# Mutating a minibinder against a NadR/Ttd14 AAA domain

The surface our binder covers is mostly helical, with a few loops, and mixes aromatic and aliphatic side chains with charged ones. It belongs to a NadR/Ttd14 AAA domain-containing protein from Bacteroidota. All structures and binding effects here are computed estimates, plausible but unmeasured.

Target sequence: MLWFLCYKRLNYPKKHIITGAPGTGKTTLIEALKAEGYPCMPEVSRQVIILEQQSGSTGTPWQDIVRFADLVFHGFLGGVAAYPEALFTDRSPIDLIAYLYLEGKPIFKELDQYPYSEKFRKRVFFAPTWESIYHPDEQRQQDFAYCLELEGALVNVYTERSFELVYLPKEPVAQRVTFVKRHLENGTNH

Starting binder, 65 residues: DDDDDDDAEELRAQLIQAKESLKANGDVSDSLVKVLEDEIESLESNGGNKTKARRLLRFLRIFFQ

Backbone model:
Amino acid sequence: MLWFLCYKRLNYPKKHIITGAPGTGKTTLIEALKAEGYPCMPEVSRQVIILEQQSGSTGTPWQDIVRFADLVFHGFLGGVAAYPEALFTDRSPIDLIAYLYLEGKPIFKELDQYPYSEKFRKRVFFAPTWESIYHPDEQRQQDFAYCLELEGALVNVYTERSFELVYLPKEPVAQRVTFVKRHLENGTNH
Amino acid sequence: DDDDDDDAEELRAQLIQAKESLKANGDVSDSLVKVLEDEIESLESNGGNKTKARRLLRFLRIFFQ
Repeated sequence: MLWFLCYKRLNYPKKHIITGAPGTGKTTLIEALKAEGYPCMPEVSRQVIILEQQSGSTGTPWQDIVRFADLVFHGFLGGVAAYPEALFTDRSPIDLIAYLYLEGKPIFKELDQYPYSEKFRKRVFFAPTWESIYHPDEQRQQDFAYCLELEGALVNVYTERSFELVYLPKEPVAQRVTFVKRHLENGTNH
Repeated sequence: DDDDDDDAEELRAQLIQAKESLKANGDVSDSLVKVLEDEIESLESNGGNKTKARRLLRFLRIFFQ
């Protein structure tokens, strides 16, 4: 009885989400934080895609985004349980809400009702799309437009759920690591 | 819109680049590479389904960049 209550009072830190549109240097930052010894939860979405393709299943985001979101959501729940010490997560289930919104798909109840504030810190590190100087990419204007659309959806879903976006500086990874560490030292046990 | 032949050639080139990047990393199954190869071939032979190809490329970039 008392062991169970003490066990429930172990205070693993709430996790900081690191997110952003593709091509924003998020992966490089995550790898740099890991190299400095910060525990990071493994990325779930790639694993789901690889496993679904290997098994001939249909839960990839280009085949069935709702099934994909369900698989990734539950993979995240498993990751939170398996890595209670992790300080950072590479994206979160809130990102799935943005993907479903962009795809015109309904947000299933468990994804919508999950208590994100109990597992994640209010401060979310957001890797902004780097506004390039306007010489349009002669071959791929729609790639930049898509990045902006996804960035906007991500901003909306996080702010609608009362998260505070802390925008990473548009600087090389070393400066981004320094920025993250400064913001952790102000508000964490680390 | 998506009915410009230059758009299809550019999309095909982007799929080829994505395939080569995935193969170089060694992180992916042969079945994912085959999905890319099939889509690349489809765009070449008869104009293909640009919507399906853009959809595949979109999600590969989100998750495998």

The binder initially engages mainly through helix 3. Its Phe59, Ile62, Phe63 and Phe64 cover largely hydrophobic surface, while its Arg55 and Arg58 pair with target Glu103, and its Arg61 with target Asp143. We compare each mutant with the incumbent, the best design so far.

## L11F, Q14F and V35I

The predicted effect on binding is strongly negative. Binder Leu11 and Gln14 in helix 1 and Val35 in helix 2 at most graze the target, yet the mutant cannot be placed reliably. The contacts do not explain this; perhaps the larger side chains disturb the binder's own packing.

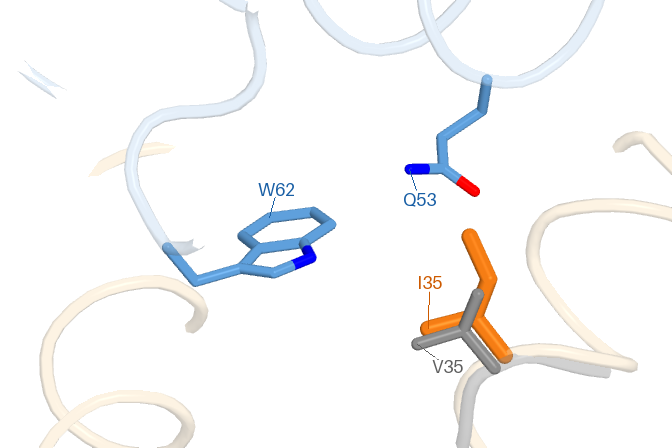
V35I overlaid on the incumbent's pose near target Gln53 and Trp62, with the old side chain gray, the new one orange and target residues blue. Each close-up shows one of several predicted models, with close polar atoms joined by dashes; some don't hold up in repeat predictions, and the text doesn't count them.

## R54H, R55Q and I62K

This variant behaves as a severely compromised binder in the model, with no dependable pose. In the incumbent, Arg55 hydrogen-bonds to the target backbone and Ile62 nestles among target Pro22, Tyr99, Tyr146 and Leu150. Burying a charged lysine there is probably costly, although the arginine replacements may contribute.

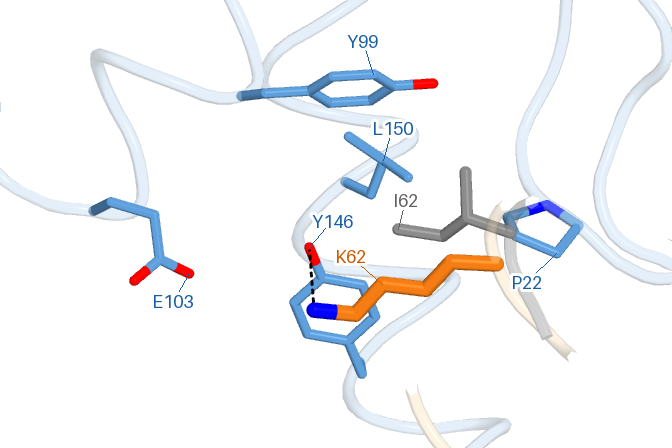
I62K among target Pro22, Tyr99, Tyr146 and Leu150.

## D27E, R54Q and R58E

With these mutations, predicted binding weakens. Binder Glu27, in a loop, gains a salt bridge to target Arg46, and binder Gln54 a hydrogen bond to target Asp143. However, reversing the charge at binder position 58 removes a bridge to target Glu103, and binder Arg55 lets go of target Pro61 and Trp62. The losses apparently outweigh the gains.

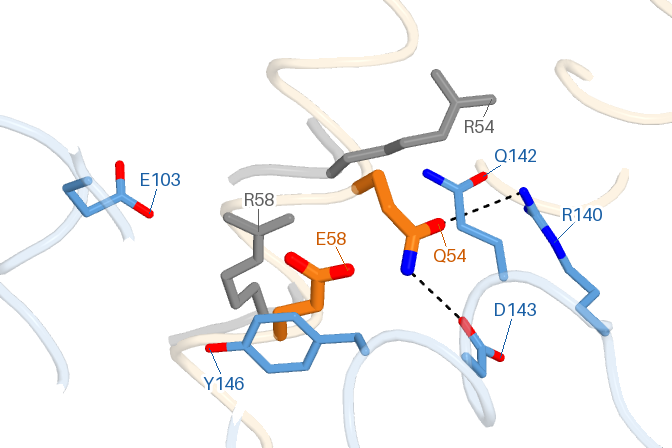
R58E and R54Q near target Glu103, Asp143 and Tyr146.

## F59R, L60Y and F63L

With this set, the binder may well bind far less avidly, the model suggests, and no trustworthy pose emerges. The original helix 3 residues together cover a patch including target Ile49, Trp62, Ile65 and Phe68. Adding charge and reshaping this nonpolar face plausibly spoils the fit.

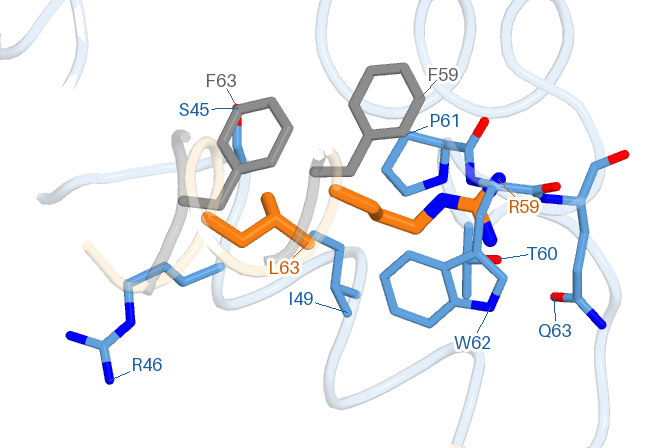
F63L and F59R overlaid on the incumbent's pose near target Ile49, Pro61 and Trp62.

## Q14M and R61Q

The computed effect on binding is strongly negative, and the mutant's placement is uncertain. Binder Gln14 only brushes the target, whereas binder Arg61 forms a salt bridge with target Asp143. Neutral glutamine cannot replace that charge pair, making R61Q the likelier cause.

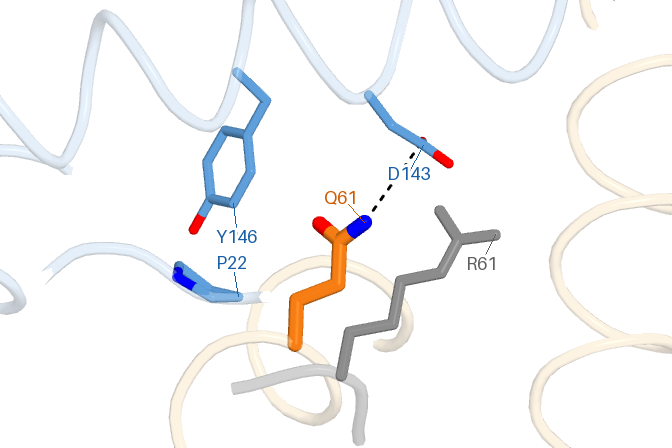
R61Q near target Pro22, Asp143 and Tyr146.

## S31G and Q65A

This variant is predicted to bind about as well as the incumbent, which stays. Binder Ser31 in helix 2 touches target Gln53, and the binder's terminal Gln65 meets target Pro22 and Gly23. The smaller replacements largely surrender these contacts, suggesting that they contribute little.

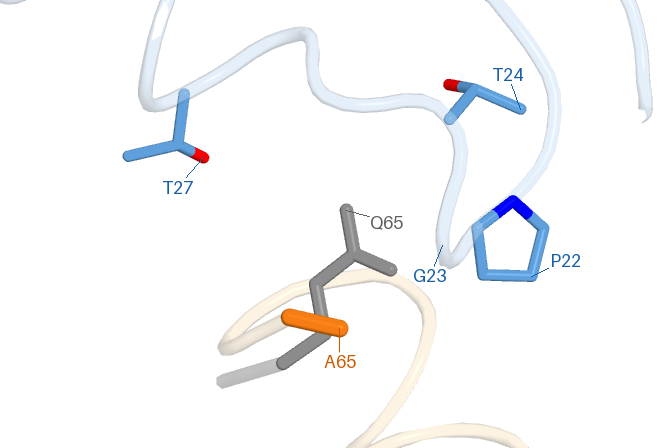
Q65A beside target Pro22 and Gly23.

## E10S, Q14M and F59Y

With these mutations, predicted binding improves, and all three carry forward. Binder Tyr59 keeps the phenylalanine's contacts, reaches target Tyr99 and hydrogen-bonds to target Glu103. A ring bearing a hydroxyl seems suited to this boundary between nonpolar and acidic surface.

In helix 1, binder position 10 trades contact with target Gln139 for a hydrogen bond to Gln142, while binder Met14 lies against target Gln142, Asp143 and Tyr146. No single mutation can take the credit, but Q14M's presence here strengthens our suspicion of R61Q.

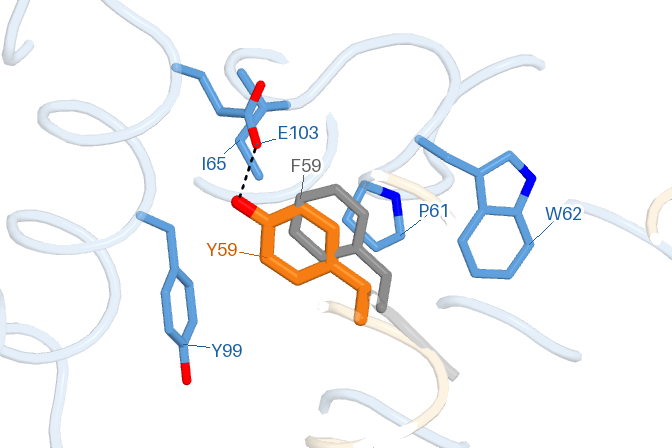
F59Y among target Pro61, Trp62, Ile65, Tyr99 and Glu103.

## D7T, S29D and L56M

With this set, the binder is expected to bind more avidly, and the mutant becomes the incumbent. Its loop residue Asp29 touches target Ile50 and hydrogen-bonds to target Gln54. Binder Met56 retains leucine's contact with target Trp62, now joined by binder Lys52. These gains seem to outweigh losses that include binder Asp7's hydrogen bond to target Tyr146.

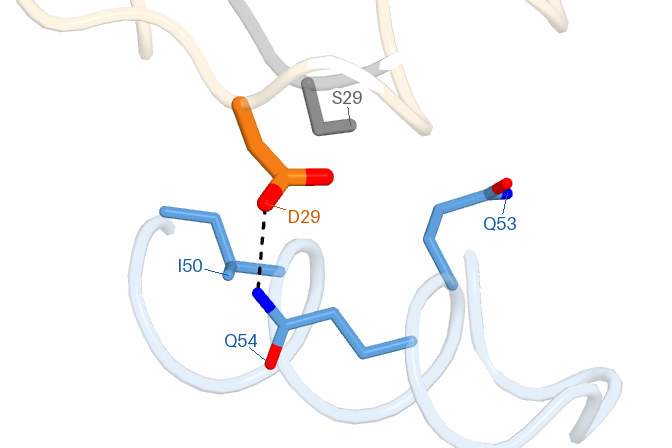
S29D near target Ile50, Gln53 and Gln54.

## L32I, E37D and K52F

The modelled effect on binding is roughly neutral, so the incumbent stays. Binder position 32 shifts from target Trp62 to Ile50 and Gln53, binder Phe52 meets target Trp62 and Gln63, and binder position 37 still has no lasting contact. The new packing appears comparable to the old.

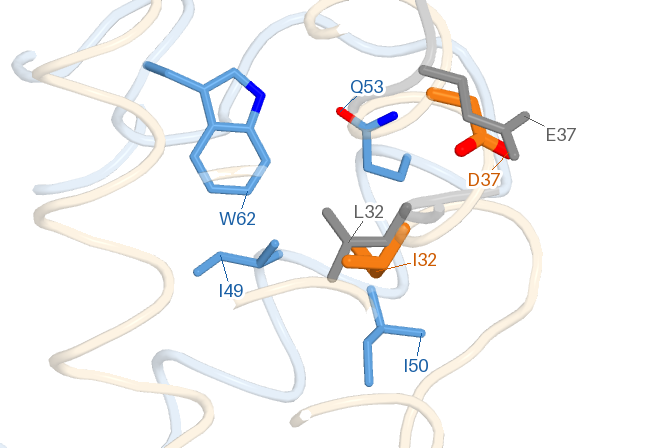
L32I and E37D, shown with target Ile50, Gln53 and Trp62.

## Q17H, R54V and Y59V

This variant behaves as a much poorer binder in the prediction. Binder Val59 still touches target Pro61 and Trp62 but no longer reaches Ile65, Tyr99 or Glu103, presumably because it is too short. Binder positions 17 and 54 also lose their respective target partners, Arg140 and Tyr146, so the blame may be shared.

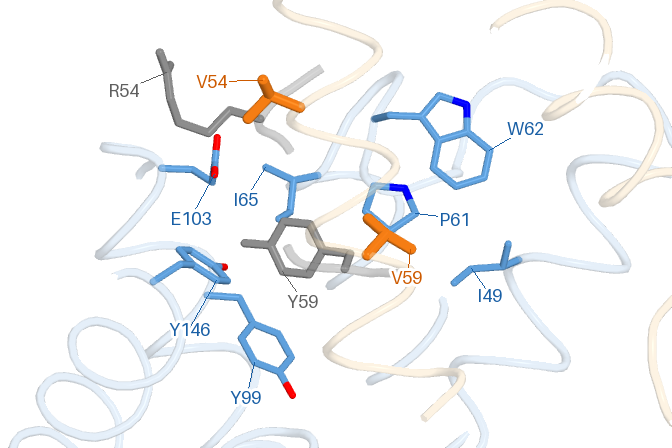
Y59V and R54V with target Trp62, Tyr99, Glu103 and Tyr146.

## R58A, R61S and F64L

With these mutations, computed binding weakens sharply. Removing the two binder arginines eliminates their salt bridges to target Glu103, Glu149 and Asp143. Binder Leu64 keeps contact with target Arg46 but loses Ile49 and Ile50. Both charge pairing and hydrophobic coverage shrink, and either could matter.

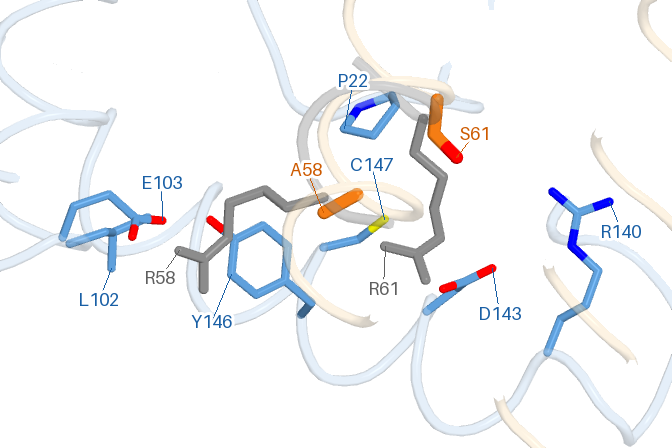
R61S and R58A near target Glu103, Asp143 and Tyr146.

## D27L, M56E and L57I

With this set, the binder may well bind less avidly, according to the model. Binder Leu27 and Ile57 gain contacts with target Arg46 and Tyr146, respectively. But binder Glu56 puts a carboxylate where methionine lay against target Trp62, and binder Lys52 leaves that ring. An acid probably suits this spot poorly.

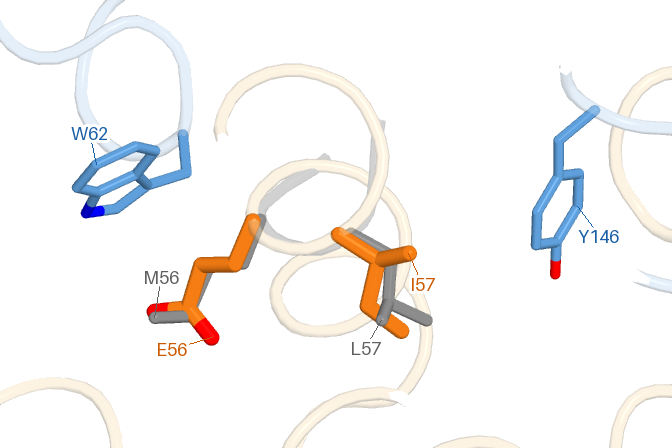
M56E and L57I with target Trp62 and Tyr146.

## A13S and L57V

The predicted effect on binding is positive, and both mutations are kept. Neither original residue has a firm contact, whereas binder Ser13 meets target Gln139 and binder Val57 rests against target Tyr146. Binder Arg54 also gains a salt bridge to target Glu103. Isoleucine at position 57 reaches the same tyrosine in the preceding mutant, so that contact alone does not guarantee a gain.

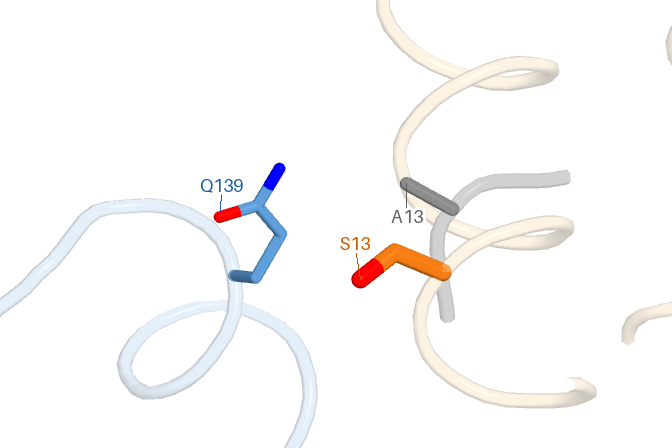
A13S beside target Gln139.

## L11S, R58K and R61L

This variant is modelled as a severely compromised binder. Its Lys58 keeps the bridge to target Glu103 but loses Glu149, and its Leu61 can neither pair with target Asp143 nor hydrogen-bond to target Tyr134. Binder Ser11 gives up leucine's contact with target Tyr146. Arginine's broad, charged tip may offer something neither replacement supplies.

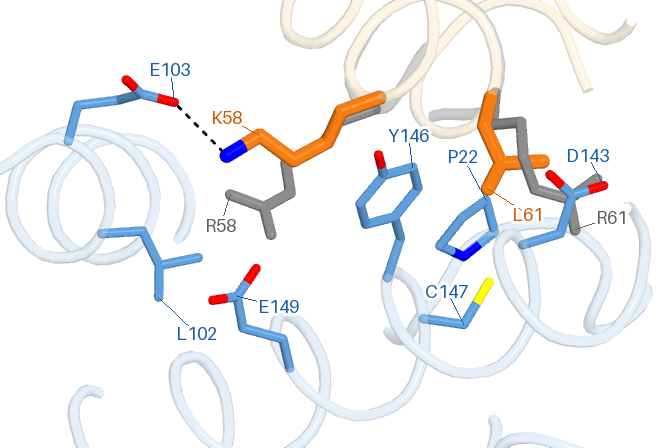
R61L and R58K near target Glu103, Asp143 and Glu149.

## Q17E and R58N

With this pair, predicted binding weakens. Binder Glu17 gains a salt bridge to target Arg140, but binder Asn58 touches target Tyr146 instead of bridging Glu103 and Glu149. Binder Ser13 and Met14 also lose contacts. The new charge pair apparently cannot compensate.

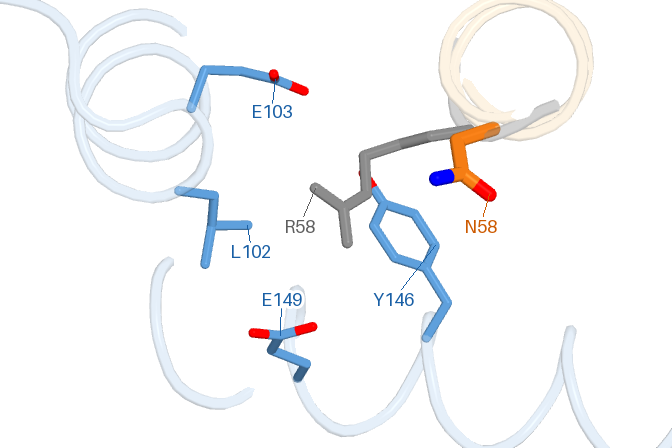
R58N with target Leu102, Glu103, Tyr146 and Glu149.

## What this target wants

The best design carries D7T, E10S, A13S, Q14M, S29D, L56M, L57V and F59Y. It is predicted to bind far better than the start, with a confidently modelled interface.

Final sequence: DDDDDDTAESLRSMLIQAKESLKANGDVDDSLVKVLEDEIESLESNGGNKTKARRMVRYLRIFFQ

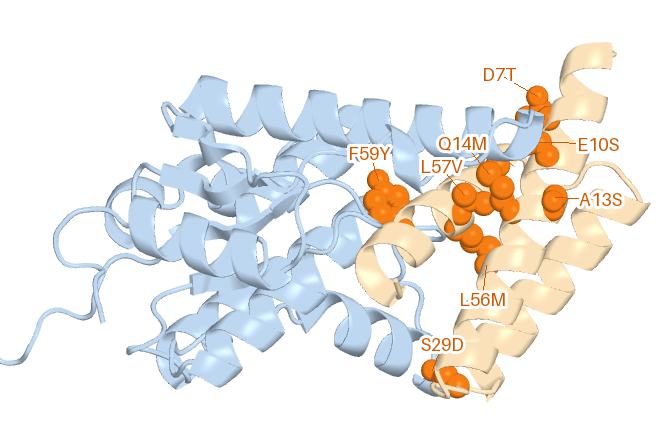
The final complex, with the target pale blue, the binder pale orange and side chains that differ from the start as orange spheres.

The predictions favor an interface carried by binder helix 3, though grouped mutations make each position's role an inference. Its hydrophobic face wants an aromatic at 59, with tyrosine able to bond to target Glu103, a nonpolar residue at 62, and phenylalanines at 63 and 64 around target Ile49. Nonpolar side chains at binder positions 56 and 60 suit target Trp62, while binder Leu11, Met14 and Val57 gather around target Tyr146.

The predictions also favor arginines at binder positions 58 and 61, facing target Glu103, Glu149 and Asp143, with support from binder Arg54 and Arg55. Every mutant replacing one of these arginines fares worse in the model. The changes to avoid appear to be removing those positive charges, shrinking the central aromatics and putting charge into the hydrophobic face.